# Fitting a minibinder to a histone family DNA-binding protein

The surface covered by this binder is a largely hydrophobic stretch of a histone family DNA-binding protein from Desulfovibrionaceae. It takes in helical faces, a connecting loop and some neighbouring strand residues.

Target sequence: MSIDTKTFANALRDTMPQCLASMDDAEKVMTVMSTVITNALKNQDTVYFEGIGEWRSELADGRKKVIFTPDRILMDAVNE

Starting binder, 86 residues: SRSRDRFEFRISRRLKRRLVRLLEAGRPDEAYDELDAEHRRQARRFRREQGREDAFARALAAIFAQIGRHGTRDDKREFLEIILGV

Predicted structure:
Amino acid sequence: MSIDTKTFANALRDTMPQCLASMDDAEKVMTVMSTVITNALKNQDTVYFEGIGEWRSELADGRKKVIFTPDRILMDAVNE
Amino acid sequence: SRSRDRFEFRISRRLKRRLVRLLEAGRPDEAYDELDAEHRRQARRFRREQGREDAFARALAAIFAQIGRHGTRDDKREFLEIILGV
Repeated sequence: MSIDTKTFANALRDTMPQCLASMDDAEKVMTVMSTVITNALKNQDTVYFEGIGEWRSELADGRKKVIFTPDRILMDAVNE
Repeated sequence: SRSRDRFEFRISRRLKRRLVRLLEAGRPDEAYDELDAEHRRQARRFRREQGREDAFARALAAIFAQIGRHGTRDDKREFLEIILGV
């Protein structure tokens, strides 16, 4: 399962409704966040967004694999 | 009233002006730190008033921490410009 960019953008708008008036602005923040998440995974940090899921990287056979685990809330909503 | 059930981060006009001035002065790391500090202050206030942590406040704090730890100066500037509408 892949994470929809709009799901992250909407969550961000809900938290900061005065700052991200348009979805376009929220998607620009998502681009910044994608860059930061990439850097975190390069450093093997875990990134967790409640209601969305968790990213982590695992090193296997000299290559990093990125593993995303969806939150239960997201999985329940998708399977209604 | 349903407004007290979740955290919403708000940026005052005074804070916005200060952060914009820092960006114009080429000091995005300082502007970023001030925005992060304000978020933490509002999250602490929400927790005290509600007697619980808010999932969105926690998620936003995680975002701030990741950008602070792994973001470049340009990442922080871009984030701030989007948030402040400049």

At the outset, binder loop residues 7 to 11 run alongside target residues T15 to C19. The binder's helix 3 reaches from target T15 across M33 to A40 and V47, while helix 4 covers target M16, C19, D25, K28, V29 and V32.

All structures and effects described here come from computation, not measurement. Each mutant is made from the best design so far and compared with it, and every change is to the binder.

## 1. A59L

Scoring A59L suggests better binding to the target. The alanine, in helix 3, has no consistent partner, whereas leucine just reaches target A11. The longer nonpolar side chain probably fills some empty space, although the visible contact is light. L59 is carried forward.

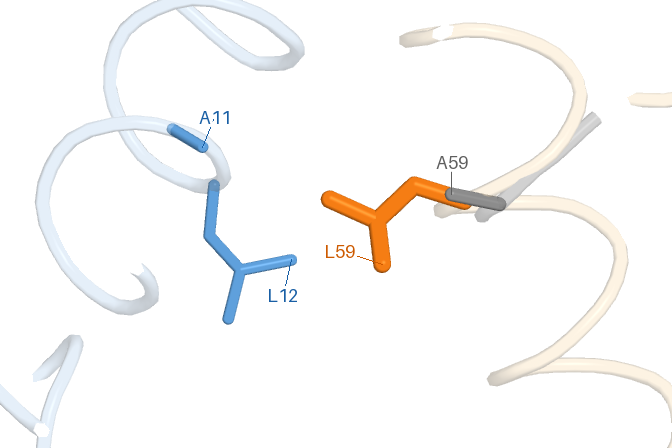
A59L near target A11 and L12, with the old side chain in gray, the new one in orange and target residues in blue. The close-ups each come from a single predicted structure, whose polar contacts are dashed; some don't hold up in repeat predictions, and the text doesn't count them.

## 2. E8R/I83M

After E8R/I83M, the predicted affinity is much lower. In the binder loop, glutamate's contact with target P17 gives way to an arginine hydrogen bond with the backbone of target D14. In helix 4, methionine keeps isoleucine's contact with target M16 and adds C19, while binder R58 loses target E50. These shifts do not explain so large a loss, and either change could be responsible. Both are dropped.

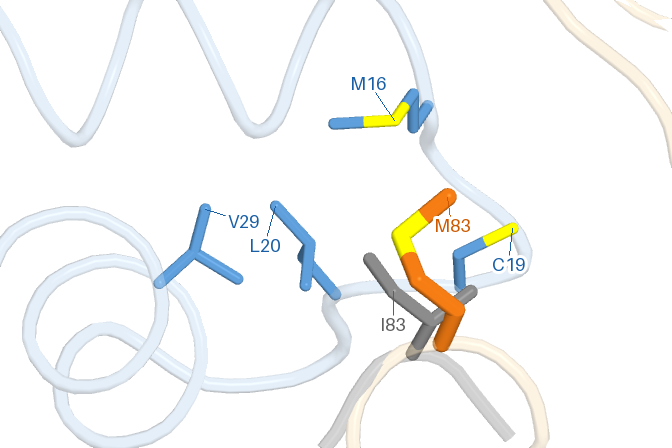
I83M with target M16, C19, L20 and V29.

## 3. H70F

Carrying H70F, the binder forms a modelled interaction about as strong as that of the best design so far. Both rings, in helix 3, lie against target A40 and D45, but only histidine hydrogen-bonds to the backbone of target T46. That bond appears dispensable, or else nonpolar contact makes up for it. H70 stays.

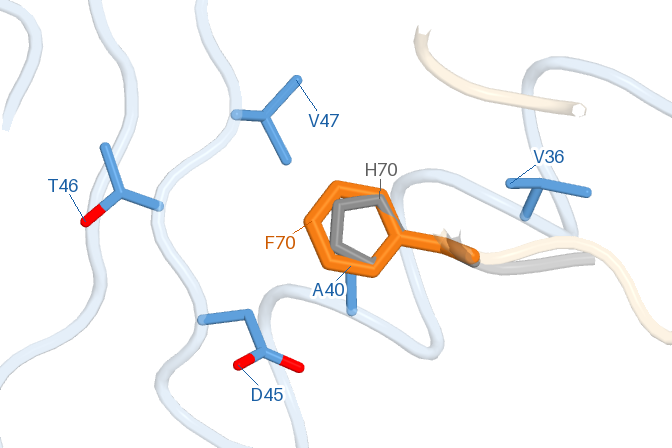
H70F with target V36, A40, D45, T46 and V47.

## 4. I63W/G71F

Once I63W/G71F is introduced, the binder is expected to hold the target more loosely. Tryptophan in helix 3 extends isoleucine's contacts with target L12 and M33 to M30 and F49. Phenylalanine covers target V32 and V36, where the loop glycine only grazes V36. However, binder D75 and E78 lose those same valines, and R58 loses target E50. The added bulk may displace its neighbours, and the mutant is discarded.

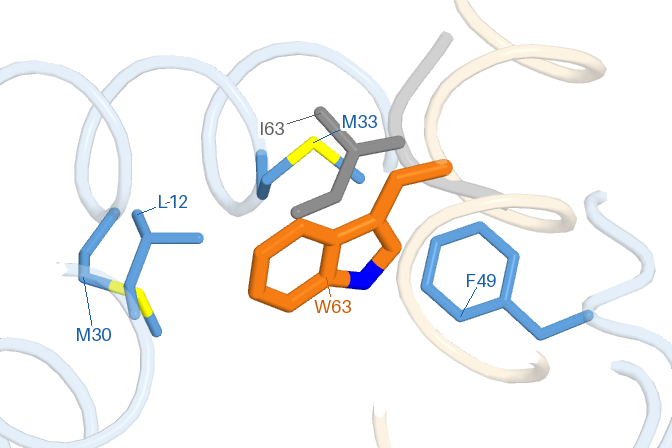
I63W with target L12, M30, M33 and F49.

## 5. F9L

Scoring F9L suggests far poorer binding. Leucine preserves both the backbone hydrogen bond to target T15 and the contact with target M16. Its loop neighbours fare worse: binder F7 loses target T15 and R10 loses target Q18, although I11 gains target C19. The broad aromatic ring may hold this loop in place in a way leucine cannot. F9 is retained.

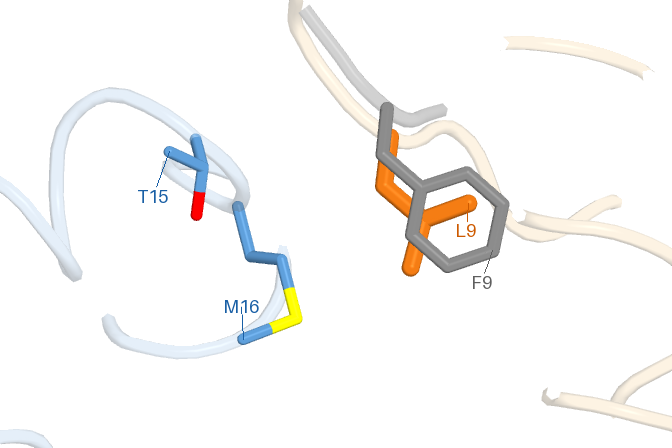
F9L with target T15 and M16.

## 6. L59I

After L59I, the computed affinity is about the same. Leucine's light touch on target A11 is exchanged for an isoleucine contact with target F8. This helix 3 position seems to need nonpolar volume more than a particular branching pattern. L59 stays.

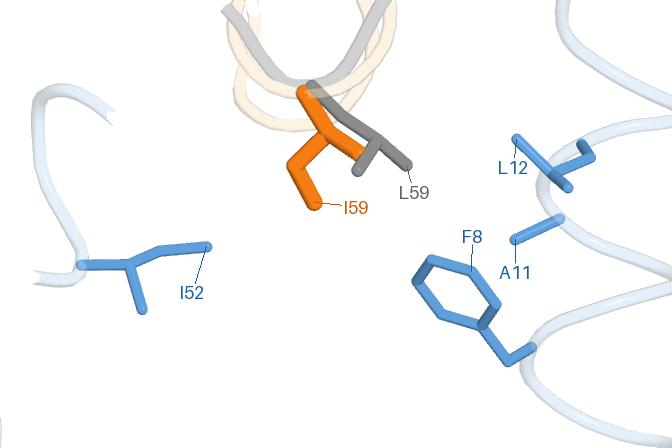
L59I with target F8, A11, L12 and I52.

## 7. E8Y/F56R

Carrying E8Y/F56R, the binder forms a stronger predicted interaction than the best design so far. Tyrosine keeps the loop's contact with target P17 and adds D14. In helix 3, phenylalanine lies against target A11 and T15, whereas arginine meets D14 and T15, and binder L59 now rests on A11.

Aromatic rings stack well on proline, and a positive charge suits the vicinity of an aspartate, so either change could help. Both are carried forward, despite losses that include the hydrogen bond from binder I11 to the backbone of target Q18.

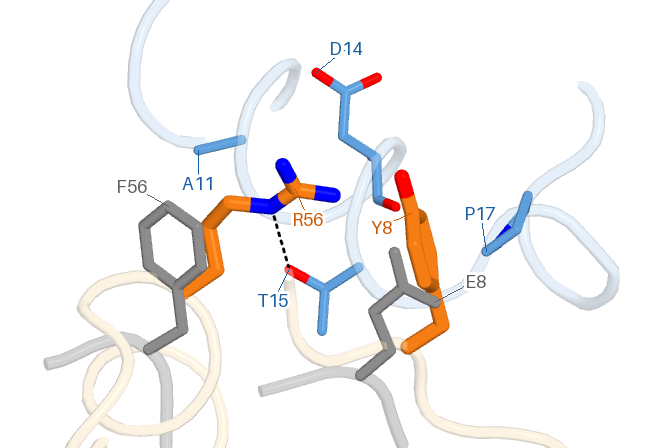
F56R and E8Y with target A11, D14, T15 and P17.

## 8. Q50F/I83V

With Q50F/I83V in place, the binder is expected to bind much as before. Position 50, in helix 2, has no lasting contact with the target as either residue. Valine at 83 reaches target M16 and C19 just as isoleucine does, so the extra carbon appears unnecessary. Neither change is kept.

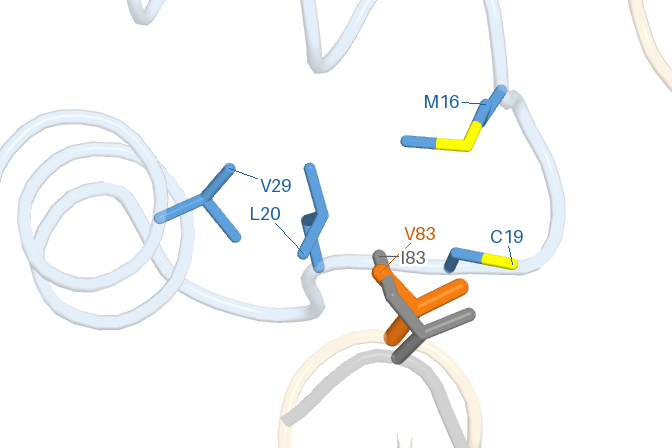
I83V with target M16, C19, L20 and V29.

## 9. R10G/I82H

Scoring R10G/I82H suggests far poorer binding. Before the changes, loop residue R10 touches target Q18, and I82 in helix 4 lies against target D25, K28 and V29. The mutant cannot be placed reliably on the target, so its contacts are unknown. Glycine may loosen the loop, and polar histidine may suit the isoleucine's site poorly. Both are dropped.

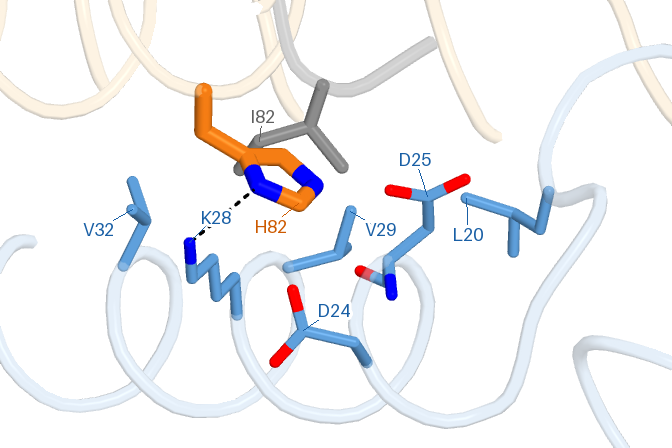
I82H with target L20, D24, D25, K28, V29 and V32.

## 10. A62T/I83V

After A62T/I83V, the predicted affinity is essentially unchanged. Threonine in helix 3 meets target F49 as alanine does, and valine again preserves the contacts with target M16 and C19. Both sites seem to tolerate a small change in size. The best design so far stands.

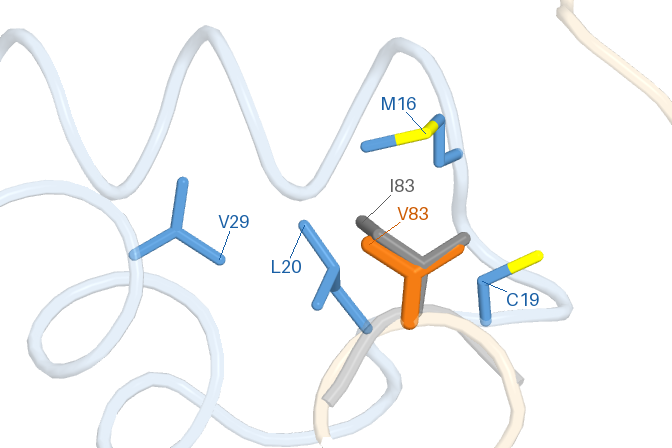
I83V beside target M16, C19, L20 and V29.

## 11. L59I/I63P

Carrying L59I/I63P, the binder forms a much weaker modelled interaction. Isoleucine at 59 keeps target F8 and A11 and adds L12. Proline at 63 keeps target M33 but trades L12 for V29. Because L59I alone is neutral in an earlier design, proline is the likelier cause: it cannot donate a backbone hydrogen bond and may distort helix 3. The mutant is discarded.

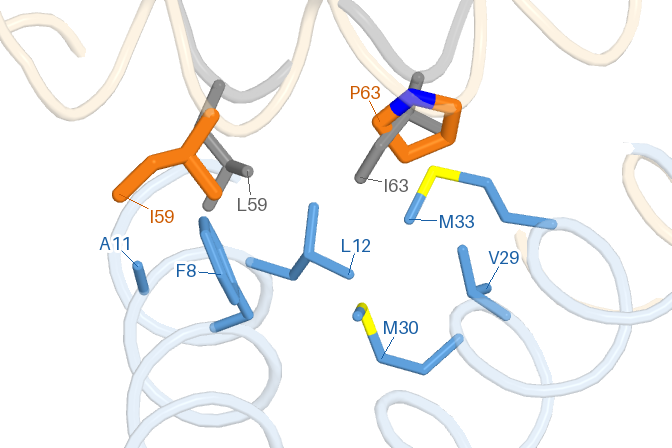
I63P and L59I with target F8, A11, L12, V29, M30 and M33.

## 12. L60V/F79L

Once L60V/F79L is introduced, the binder is expected to bind more loosely. Position 60 in helix 3 still touches target T15 and M16, and position 79 in helix 4 still touches target V29. Nearby, binder Y8, R56 and L59 lose target D14, T15 and A11, respectively. The smaller side chains may fill the interface less well, though their effects cannot be separated. L60 and F79 stay.

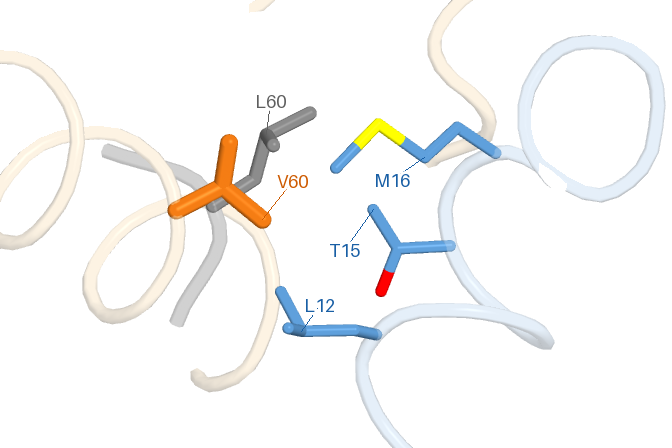
L60V with target L12, T15 and M16.

## 13. R10W/L59R

Scoring R10W/L59R suggests far poorer binding. Tryptophan maintains the loop's contact with target Q18, but arginine at 59 gives up leucine's contacts with target F8 and A11 and finds no stable replacement. A charged group probably suits this nonpolar patch badly, although the tryptophan may also contribute. Neither change is kept.

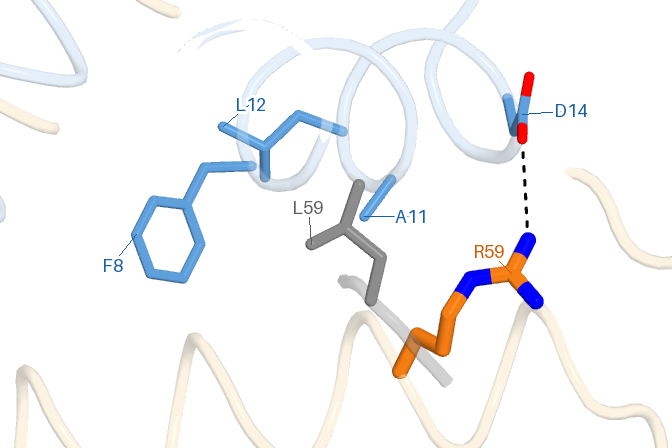
L59R with target F8, A11, L12 and D14.

## 14. I82M

After I82M, the computed affinity is lower. Methionine still meets target K28 and V29 but loses isoleucine's contact with D25. The compact, branched isoleucine probably fits this helical face better than a flexible, unbranched chain. I82 is retained.

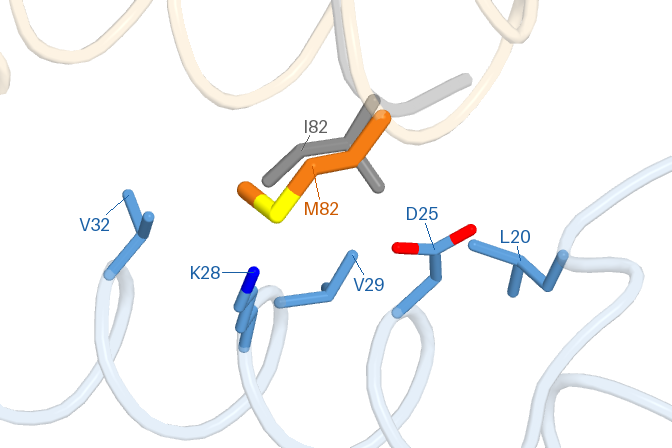
I82M with target L20, D25, K28, V29 and V32.

## 15. I63R/E78Y

Carrying I63R/E78Y, the binder forms a much weaker predicted interaction. Arginine at 63 keeps target M33 but loses L12, and binder L59 loses target A11. Tyrosine in helix 4 meets target V32 as glutamate does. Placing a charge among hydrophobic residues is a plausible cause, but it is not tested alone. Both changes are dropped.

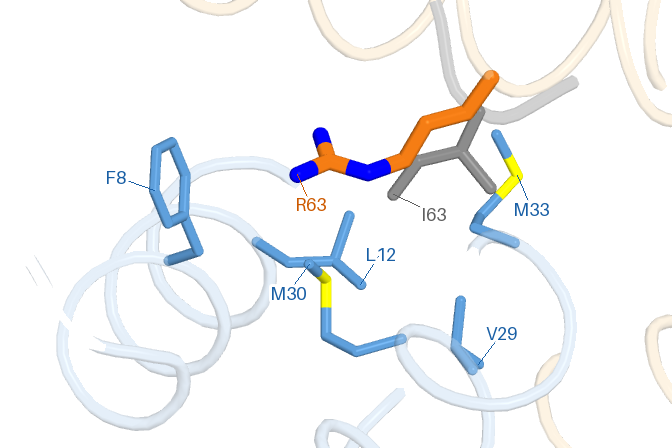
I63R with target F8, L12, V29, M30 and M33.

## 16. I11M/H39Q/I63V/I83V

With I11M/H39Q/I63V/I83V in place, the binder is expected to hold the target more tightly. Methionine keeps the loop's contact with target C19 and restores the hydrogen bond to the backbone of target Q18. Position 39, in helix 2, has no consistent target partner before or after. Valine at 63 keeps target M33 but gives up L12, and valine at 83 keeps target M16 and C19.

Binder L59 and I67 gain target T15 and M33, respectively, while F7, Y8 and R10 lose target T15, D14 and Q18. The loop and helix 3 may be settling into a better fit, but no single change can take the credit. All four are carried forward.

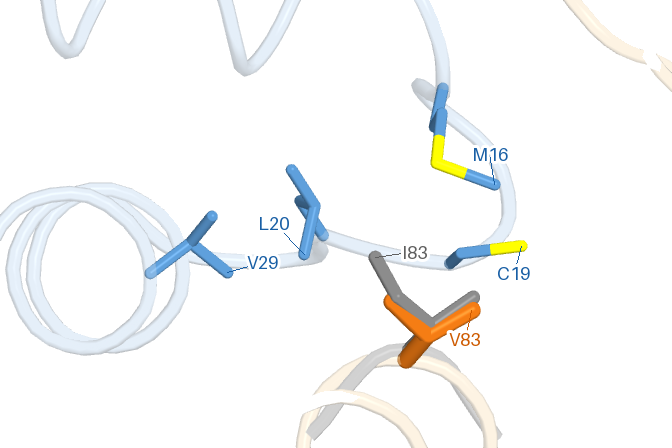
I83V next to target M16, C19, L20 and V29.

## The resulting design

The best design overall carries E8Y/I11M/H39Q/F56R/A59L/I63V/I83V. Its interface is modelled with confidence, and its predicted binding is far better than that of the starting binder.

Final sequence: SRSRDRFYFRMSRRLKRRLVRLLEAGRPDEAYDELDAEQRRQARRFRREQGREDARARLLAAVFAQIGRHGTRDDKREFLEIVLGV

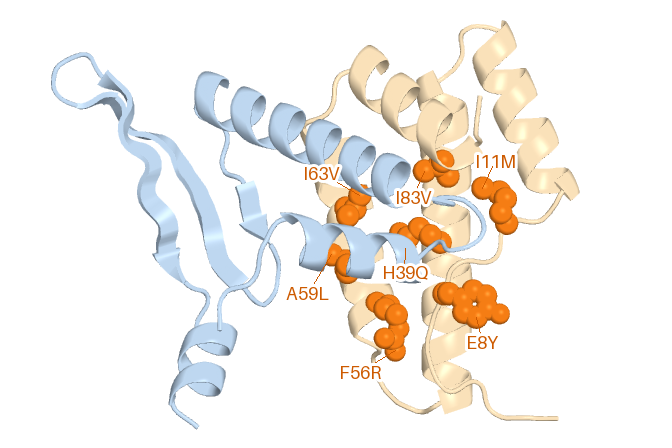
The whole final complex, with the target in pale blue, the binder in pale orange and the side chains that differ from the start as orange spheres.

## What this target wants from a binder

Along target T15 to C19, the predictions favor a loop held by backbone hydrogen bonds from binder positions 9 and 11, with phenylalanine at 9. Tyrosine at 8 and arginine at 56 are favored as a pair around target D14, T15 and P17.

On helix 3, they favor leucine or isoleucine at 59, facing target F8 and A11, and a modest aliphatic residue at 63, facing target M33. Position 70 accepts histidine or phenylalanine. On helix 4, isoleucine is preferred at 82, against target D25, K28 and V29, while 83 accepts isoleucine or valine. L60 and F79 are best left intact, since shrinking them together lowers predicted affinity.

The predictions argue against leucine at 9 and methionine at 82. Less directly, because these changes come in pairs, they also discourage arginine at 59 or 63, proline or tryptophan at 63, and histidine at 82. Overall, they favor nonpolar side chains sized to their sites, as extra bulk can add contacts without improving predicted binding.